Designing a minibinder for a putative PadR family regulator

The target is a putative PadR family transcriptional regulator from Austwickia chelonae.

Target sequence: MFMKSGEYPEGWERVFLSYVTLRLLVTYPDDGNAVMTRLRNVGYRDLESSALYPLLKKMEKDGLITYQWGMPDQGPARRIFSLTDRGLEQVTRATERLNSVLSAMPFGEDESMGY

Starting binder sequence: DDDERRRLRALVRRDPRARRVFRRVSRASGGSISLERIERFFARRAAKLYEVFRAGFPGVDEPDLEEFLVEMMIWFARRYARRILRARRRQ

Predicted complex (target, then binder):
């Protein structure tokens, strides 16, 4: 899912980064480099590791994600991040609440300025 | 929490960029929707979104979230103005 300039409000990348990261981990767990690649593929093309890794650390500290050491056949061990139950609950609730407010925004004729 | 919502509403209502777009919405409606009504509508929506983002979208500091919410209201207001104009042209 690629996003074009002007298709979304300015600043959305910064505000949504944590949310999109959690959404990617709902699909499947992954190491930090793979998460970075997945984020770039869905629209965070200029994303730097200096933005992502502190966020991953913060979300782990907040109990939203966790990691286990992955031991591939070749190459070094790496941290494989996955959602905790709290992380899944937070992203699910955030999705529901966001959709609720956005569905009420004025896009149709019946979206009058409810005064 | 209530103070922050009140602050967010004032922020949106006073932002010069937002006011410019809100005037465009009013003009697009032929004046049937007053500027004050449009300002109140978008200010209330920004306050609701603030609570959603604060609770579920970590890692963003307060000034960045506030600026994003203003940008978001401008974004929606522009599209609303275009939709009003398109609807009027169909008649």
């Amino acid at each position: 899912m690629f996003m074009k300039s002007g298709e979304y409000p300015e600043g959305w990348e910064r505000v949504f980064l944590s949310y999109v990261t959690l959404r990617l981990l709902v699909t499947y767990p992954d190491d930090g480099n793979a998460v970075m690649t997945r984020l770039r593929n869905v629209g965070y093309r200029d994303l730097e590791s200096s933005a992502l890794y502190p966020l991953l650390k913060k979300m782990e500290k907040d109990g939203l994600i966790t990691y286990q050491w992955g031991m591939p056949d070749q190459g070094p061990a790496r941290r494989i991040f996955s959602l905790t139950d709290r992380g899944l609950e937070q992203v699910t609730r955030a999705t529901e609440r966001l959709n609720s407010v956005l569905s009420a925004m004025p896009f149709g004729e019946d979206e009058s300025m409810g005064y | 929490d209530d103070d922050e919502r009140r602050r967010l509403r004032a922020l949106v209502r006073r932002d010069p960029r937002a006011r410019r777009v809100f005037r465009r919405v009013s003009r697009a409606s032929g004046g049937s929707i007053s500027l004050e009504r449009i300002e109140r509508f978008f200010a209330r929506r920004a306050a609701k979104l603030y609570e959603v983002f604060r609770a579920g979208f970590p890692g963003v500091d307060e000034p960045d979230l506030e600026e994003f919410l203003v940008e978001m209201m401008i974004w929606f207001a522009r599209r609303y103005a275009r939709r009003i104009l398109r609807a009027r042209r169909r008649q």

All structures and binding outcomes here are predictions from modeled interfaces, not measurements.

Step 1. What does R83A do in the binder's fourth helix, where Arg83 rests against the target's Phe107? Result: Predicted binding is essentially unchanged, and the starting design remains the parent sequence. Ala83 has no lasting contact with the target, so the long arginine side chain appears dispensable.

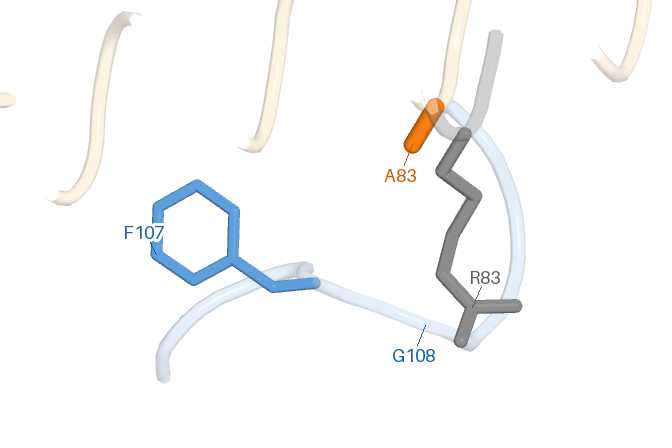
R83A near the target's Phe107 and Gly108, with the old side chain in gray, the new one in orange and target residues in blue. Each close-up shows one of several predicted models, with close polar atoms joined by dashes; the text counts only contacts that most of the models share.

Step 2. What about F42R/G56Q/R83D? In helix 3, Phe42 lies against the target's Met105 and Gly56 grazes its Gln90 and Ala94, while Arg83 meets its Phe107. Result: The variant is predicted to bind far more weakly and is dropped. No reliable bound arrangement emerges. Placing charges beside nonpolar target residues may be costly, but the individual effects cannot be separated.

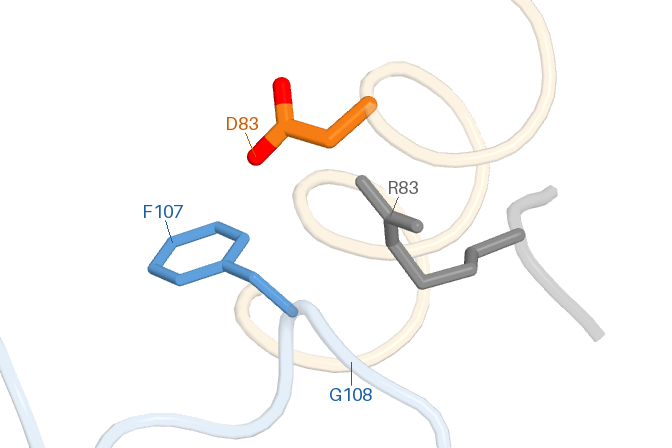
R83D laid onto the parent's pose, with the target's Phe107 and Gly108.

Step 3. How does R37E/E71G/F76A fare? Arg37 in helix 3 has no regular partner. In helix 4, Glu71 touches the target's Glu10, and Phe76 sits against its Leu102, Met105 and Phe107. Result: These changes are predicted to impair binding severely and are not kept. The binder's placement becomes uncertain. Alanine could leave a hydrophobic patch uncovered, and glycine could loosen the helix.

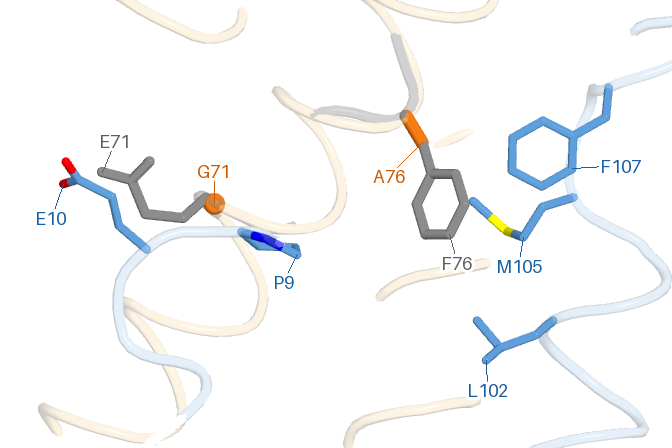
F76A and E71G laid onto the parent's pose, with the target's Pro9, Glu10, Leu102, Met105 and Phe107.

Step 4. What happens with I38W, at a helix 3 position that makes no consistent target contact? Result: The binder is predicted to bind more weakly, so Ile38 stays. Trp38 reaches the target's Phe107, as do the binder's Ile33 and Phe41, but the pose shifts. Phe42 and Arg45 leave the target's Met105, and Val52 leaves its Leu98. The bulky ring seems to gain new packing at the expense of the existing fit.

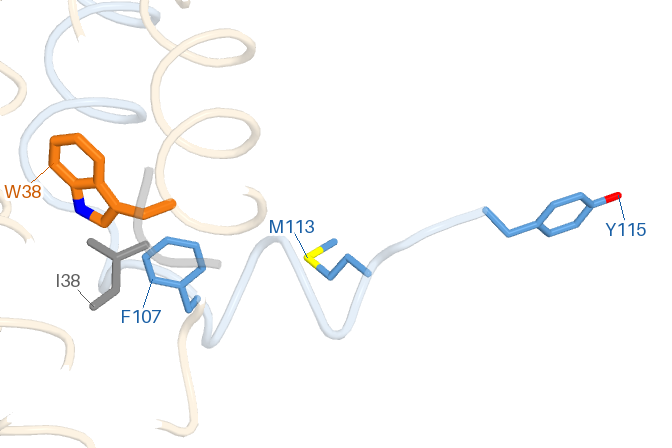
I38W with the target's Phe107, Met113 and Tyr115.

Step 5. What does R44Y/R79H do? Arg44 in helix 3 has no settled target contact, while Arg79 in helix 4 hydrogen-bonds to the backbone of the target's Gly6. Result: The pair is predicted to impair binding and is set aside. Tyr44 finds no partner, and His79 only brushes the target's Phe107. Histidine may be too short to keep the hydrogen bond, though a cost from Tyr44 cannot be excluded.

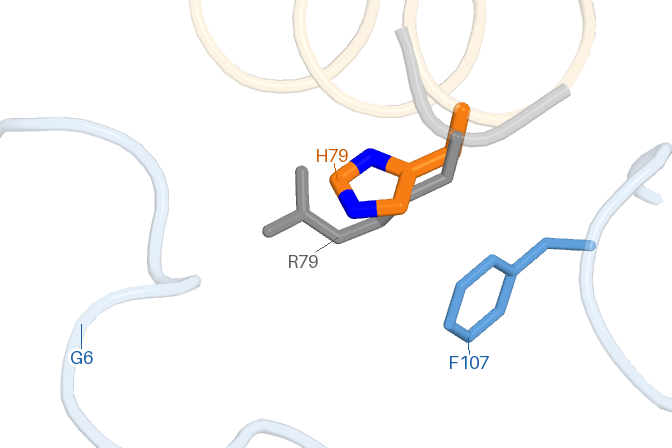
R79H with the target's Gly6 and Phe107.

Step 6. Does R78E matter, given that Arg78 in helix 4 has no sustained contact with the target? Result: This change is predicted to improve binding, and the variant becomes the parent sequence. Glu78 has no target partner either, so contacts do not explain the gain. An acidic residue might steady this arginine-rich helix by easing repulsion and pairing with the binder's Arg82, one turn away.

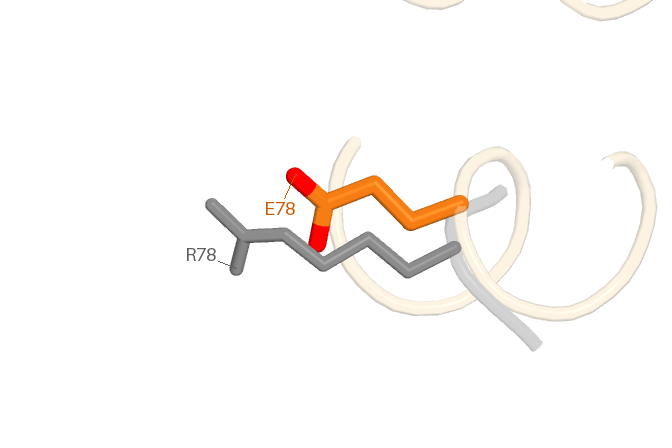
R78E, with no target residue close enough to be drawn.

Step 7. What follows from F57V/M72N? Phe57, in the loop between helices 3 and 4, contacts the target's Phe16, Tyr19 and Ala94, and Met72 in helix 4 lies against its Pro9. Result: Predicted binding is much weaker, and both changes are discarded. The model cannot place the binder with confidence. Valine lacks the ring's reach and asparagine puts a polar group beside proline, so either could undermine hydrophobic packing.

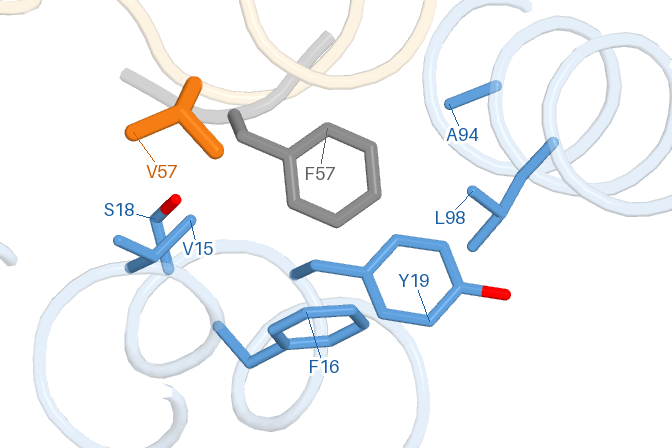
F57V laid onto the parent's pose, with the target's Val15, Phe16, Tyr19 and neighboring residues.

Step 8. How does the binder respond to F68Y/E71D in helix 4? Phe68 nestles among the target's Pro9, Gly11, Trp12, Val15 and Phe16, while Glu71 skims its Pro9 and Glu10. Result: The changes are predicted to impair binding sharply, and the parent sequence stands. No dependable complex emerges. The snug site around Phe68 may not accommodate a hydroxyl, and aspartate suits helices less well than glutamate.

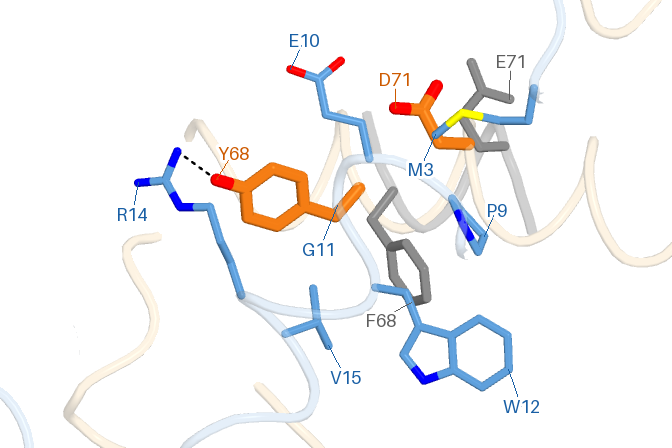
F68Y and E71D with the target's Pro9, Glu10, Gly11, Trp12, Val15 and nearby residues.

Step 9. What about F53I/R83A? Phe53 in helix 3 leans on the target's Val15 and Phe16, and Arg83 still touches its Phe107. Result: The variant is predicted to bind more tightly, and both changes enter the parent sequence. Ile53 retains the Val15 contact, and Ala83 meets the target's Gly108. The binder's Ile38 reaches Met113, its Gly56 forms a backbone hydrogen bond to Gln90, and its Phe57 trades Ala94 for Val15. A smaller hydrophobic residue at 53 may let neighbors settle better. R83A alone made little difference earlier, which hints at F53I, but that change is never tested by itself.

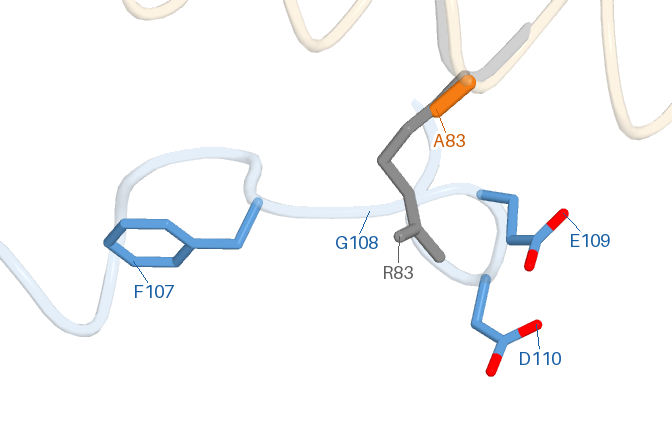
R83A with the target's Phe107, Gly108, Glu109 and Asp110.

Step 10. What does V60A/E71Q/F76L do? Val60 in the loop touches the target's Val15, Glu71 its Glu10, and Phe76 its Leu102, Met105 and Phe107. Result: Binding is predicted to be far weaker, so none is adopted. Ala60 still meets Val15, but Gln71 only grazes Pro9 and Glu10, and Leu76 retains just Met105. The binder's Arg45 gains Ala104, while its Phe41 and Phe42 lose Pro106 and its Ile38 loses Met113. Thinner hydrophobic packing is a plausible cause.

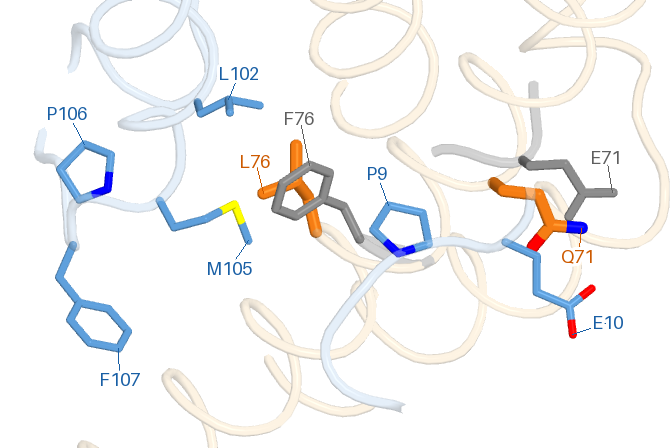
F76L and E71Q with the target's Pro9, Glu10, Leu102, Met105, Pro106 and Phe107.

Step 11. What happens with G56D at the end of helix 3, where Gly56 makes a backbone hydrogen bond to the target's Gln90? Result: Predicted binding stays about level, and Gly56 is retained. Asp56 keeps that bond, sits against the target's Gln90 and Ala94, and forms salt bridges with its Arg93 and Arg97. Among other adjustments, the binder's Val52 loses Leu98. The cost of stripping water from the charges may offset what the salt bridges add.

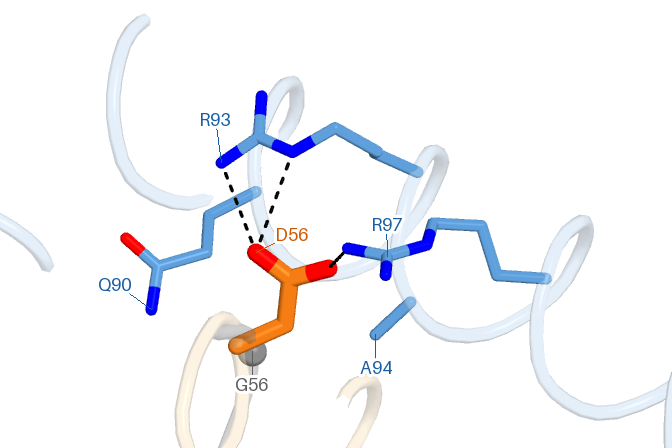
G56D with the target's Gln90, Arg93, Ala94 and Arg97.

Step 12. How does R37W/E51W/F57T fare? In helix 3, Arg37 lightly touches the target's Met113, Gly114 and Tyr115, and Glu51 its Arg97. Phe57 lies against its Val15, Phe16 and Tyr19. Result: The combination is predicted to impair binding greatly and is abandoned. The bound position is no longer well defined. Small, polar threonine probably fills the Phe57 site poorly, though the bulky tryptophans could also interfere.

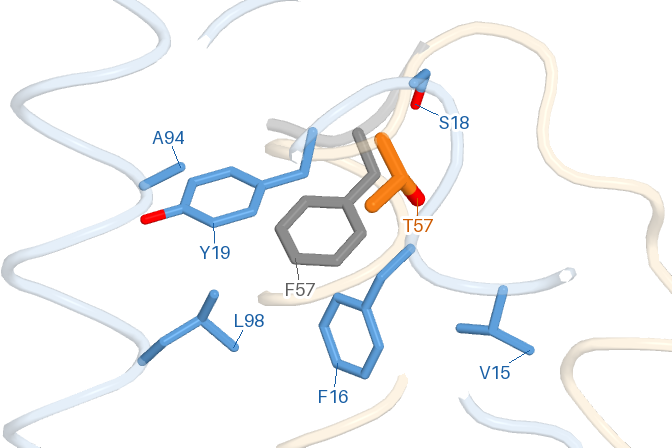
F57T with the target's Val15, Phe16, Tyr19 and neighboring residues.

Step 13. What does I38V/F41M/F57M do? In helix 3, Ile38 contacts the target's Met113 and Phe41 its Pro106 and Met113, while Phe57 meets its Val15, Phe16 and Tyr19. Result: This variant is predicted to bind more weakly and is passed over. Val38 loses contact, Met41 moves to the target's Glu111, and Met57 touches its Phe16, Tyr19 and Leu98. The binder's Phe76 also loses Phe107. Methionine may preserve more of the packing at 57 than valine or threonine, but other changes confound each comparison.

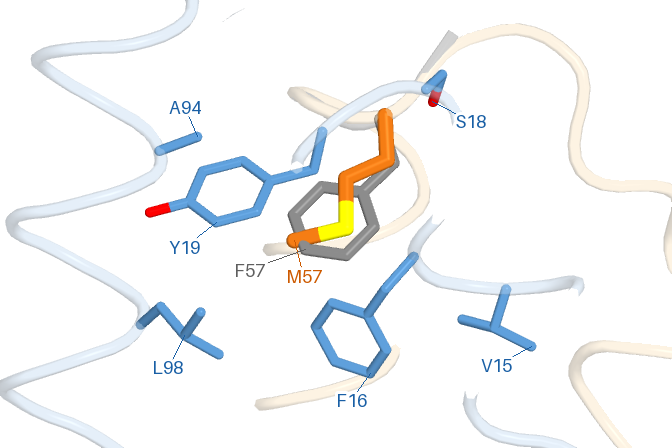
F57M with the target's Val15, Phe16, Tyr19, Leu98 and neighboring residues.

Step 14. What about I38M/R86K? Ile38 rests on the target's Met113, and Arg86 in helix 4 brushes its Glu109. Result: Predicted binding hardly moves, and the parent sequence is kept. Met38 maintains the Met113 contact, Lys86 has no regular partner, and the binder's Tyr80 loses a hydrogen bond to the Met113 backbone. Flexible methionine seems easier to accommodate here than tryptophan was in the starting design.

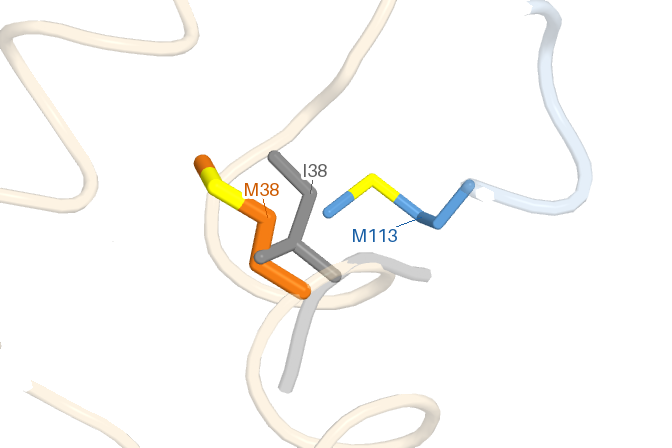
I38M with the target's Met113.

Step 15. What follows from F42M/L49E/F76Y? Phe42 touches the target's Pro106 and Met113, Leu49 in helix 3 its Val101, and Phe76 its Leu102, Met105 and Phe107. Result: The binder is predicted to bind much more weakly, and the changes are left behind. No trustworthy arrangement is found. A charge at 49 and a hydroxyl at 76 may both be ill suited to this nonpolar surface, and Met42 could contribute too.

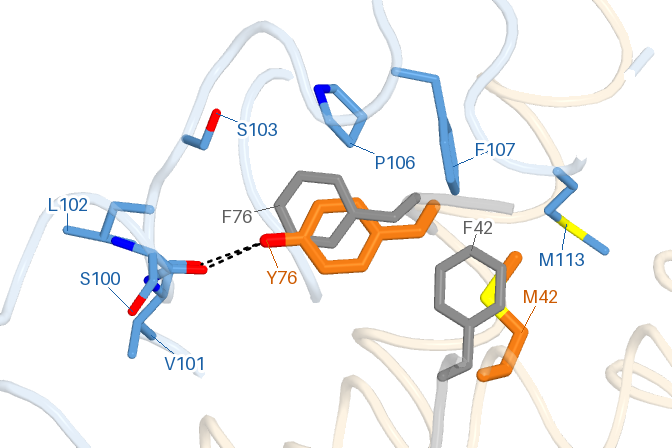
F76Y and F42M with the target's Val101, Leu102, Pro106, Phe107, Met113 and nearby residues.

Step 16. What does D64E do in helix 4, where Asp64 rests against the target's Arg14 and forms a salt bridge with it? Result: Predicted binding is much the same, so Asp64 stays. Glu64 preserves the salt bridge, although the binder's Ile38 and Tyr80 lose interactions with the target's Met113. Either acidic side chain appears able to serve.

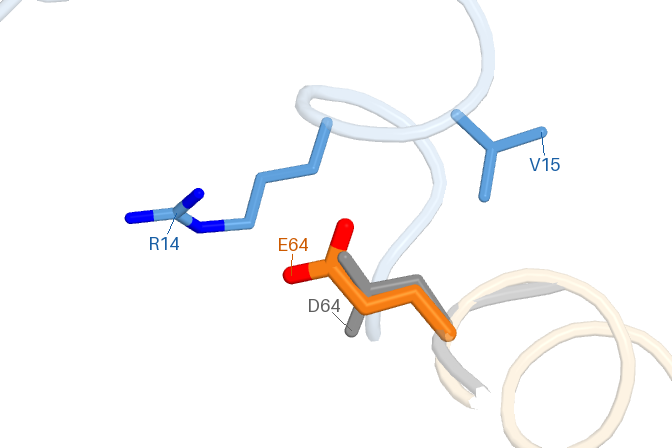
D64E with the target's Arg14 and Val15.

Step 17. How does R5V/R45P/K48R fare? Arg5 in helix 1 has no steady partner on the target. In helix 3, Arg45 lies against the target's Met105 and Lys48 grazes its Val101. Result: These changes are predicted to improve binding, and all are carried forward. Val5 remains without a partner, Pro45 meets the target's Met105 and Phe107, and Arg48 settles against its Val101. The binder's Leu49 loses Val101, and its Phe42 and Tyr80 lose Pro106. Proline often disrupts helices, but its compact nonpolar ring may suit this patch. No single change can be credited.

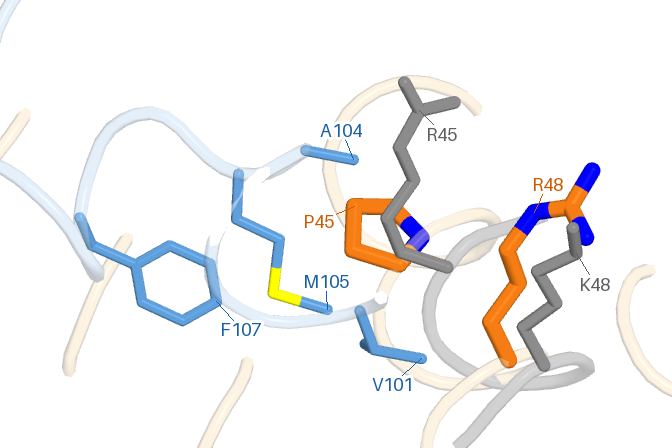
R45P and K48R with the target's Val101, Ala104, Met105 and Phe107.

The best design overall carries R5V/R45P/K48R/F53I/R78E/R83A. It has a confidently modeled interface and is predicted to bind far more tightly than the starting design.

Final binder sequence: DDDEVRRLRALVRRDPRARRVFRRVSRASGGSISLERIERFFARPAARLYEVIRAGFPGVDEPDLEEFLVEMMIWFAERYARAILRARRRQ

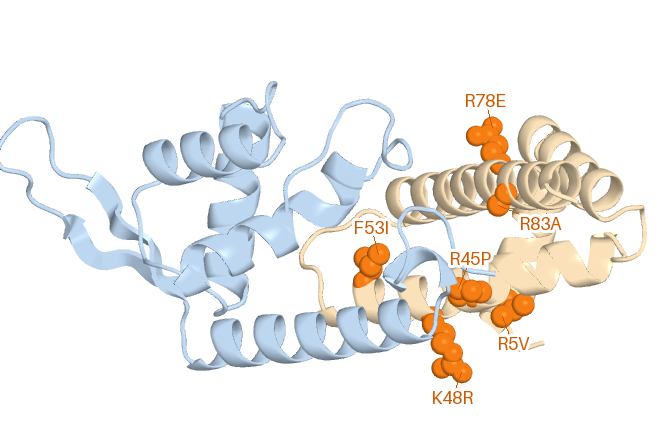
The final complex, with the target in pale blue, the binder in pale orange and side chains that differ from the start as orange spheres.

What does this target want from a binder? The predictions favor broad hydrophobic coverage. The binder's Phe68, Phe57, Ile53 and Val60 cover the area around the target's Val15 and Phe16, while its Met72 and Trp75 meet Pro9. Farther along, the binder's Phe41, Pro45 and Phe76 cover the target's Met105 to Phe107, and its Val52 and Arg48 lie against Leu98 and Val101, respectively. Polar support comes from the binder's Asp64 and Glu67, which pair with the target's Arg14, and from backbone hydrogen bonds at Gly56 and Pro58.

The predictions also favor either acid at binder position 64, a medium-sized hydrophobic residue at 38 and glutamate over arginine at 78, while 83 needs no long side chain. They argue against tryptophan at 38, and extra salt bridges at 56 bring no clear gain. Replacing Phe57, Phe68, Glu71 or Phe76, or putting charges at 42 or 49, looks risky, although that evidence comes entirely from combined changes.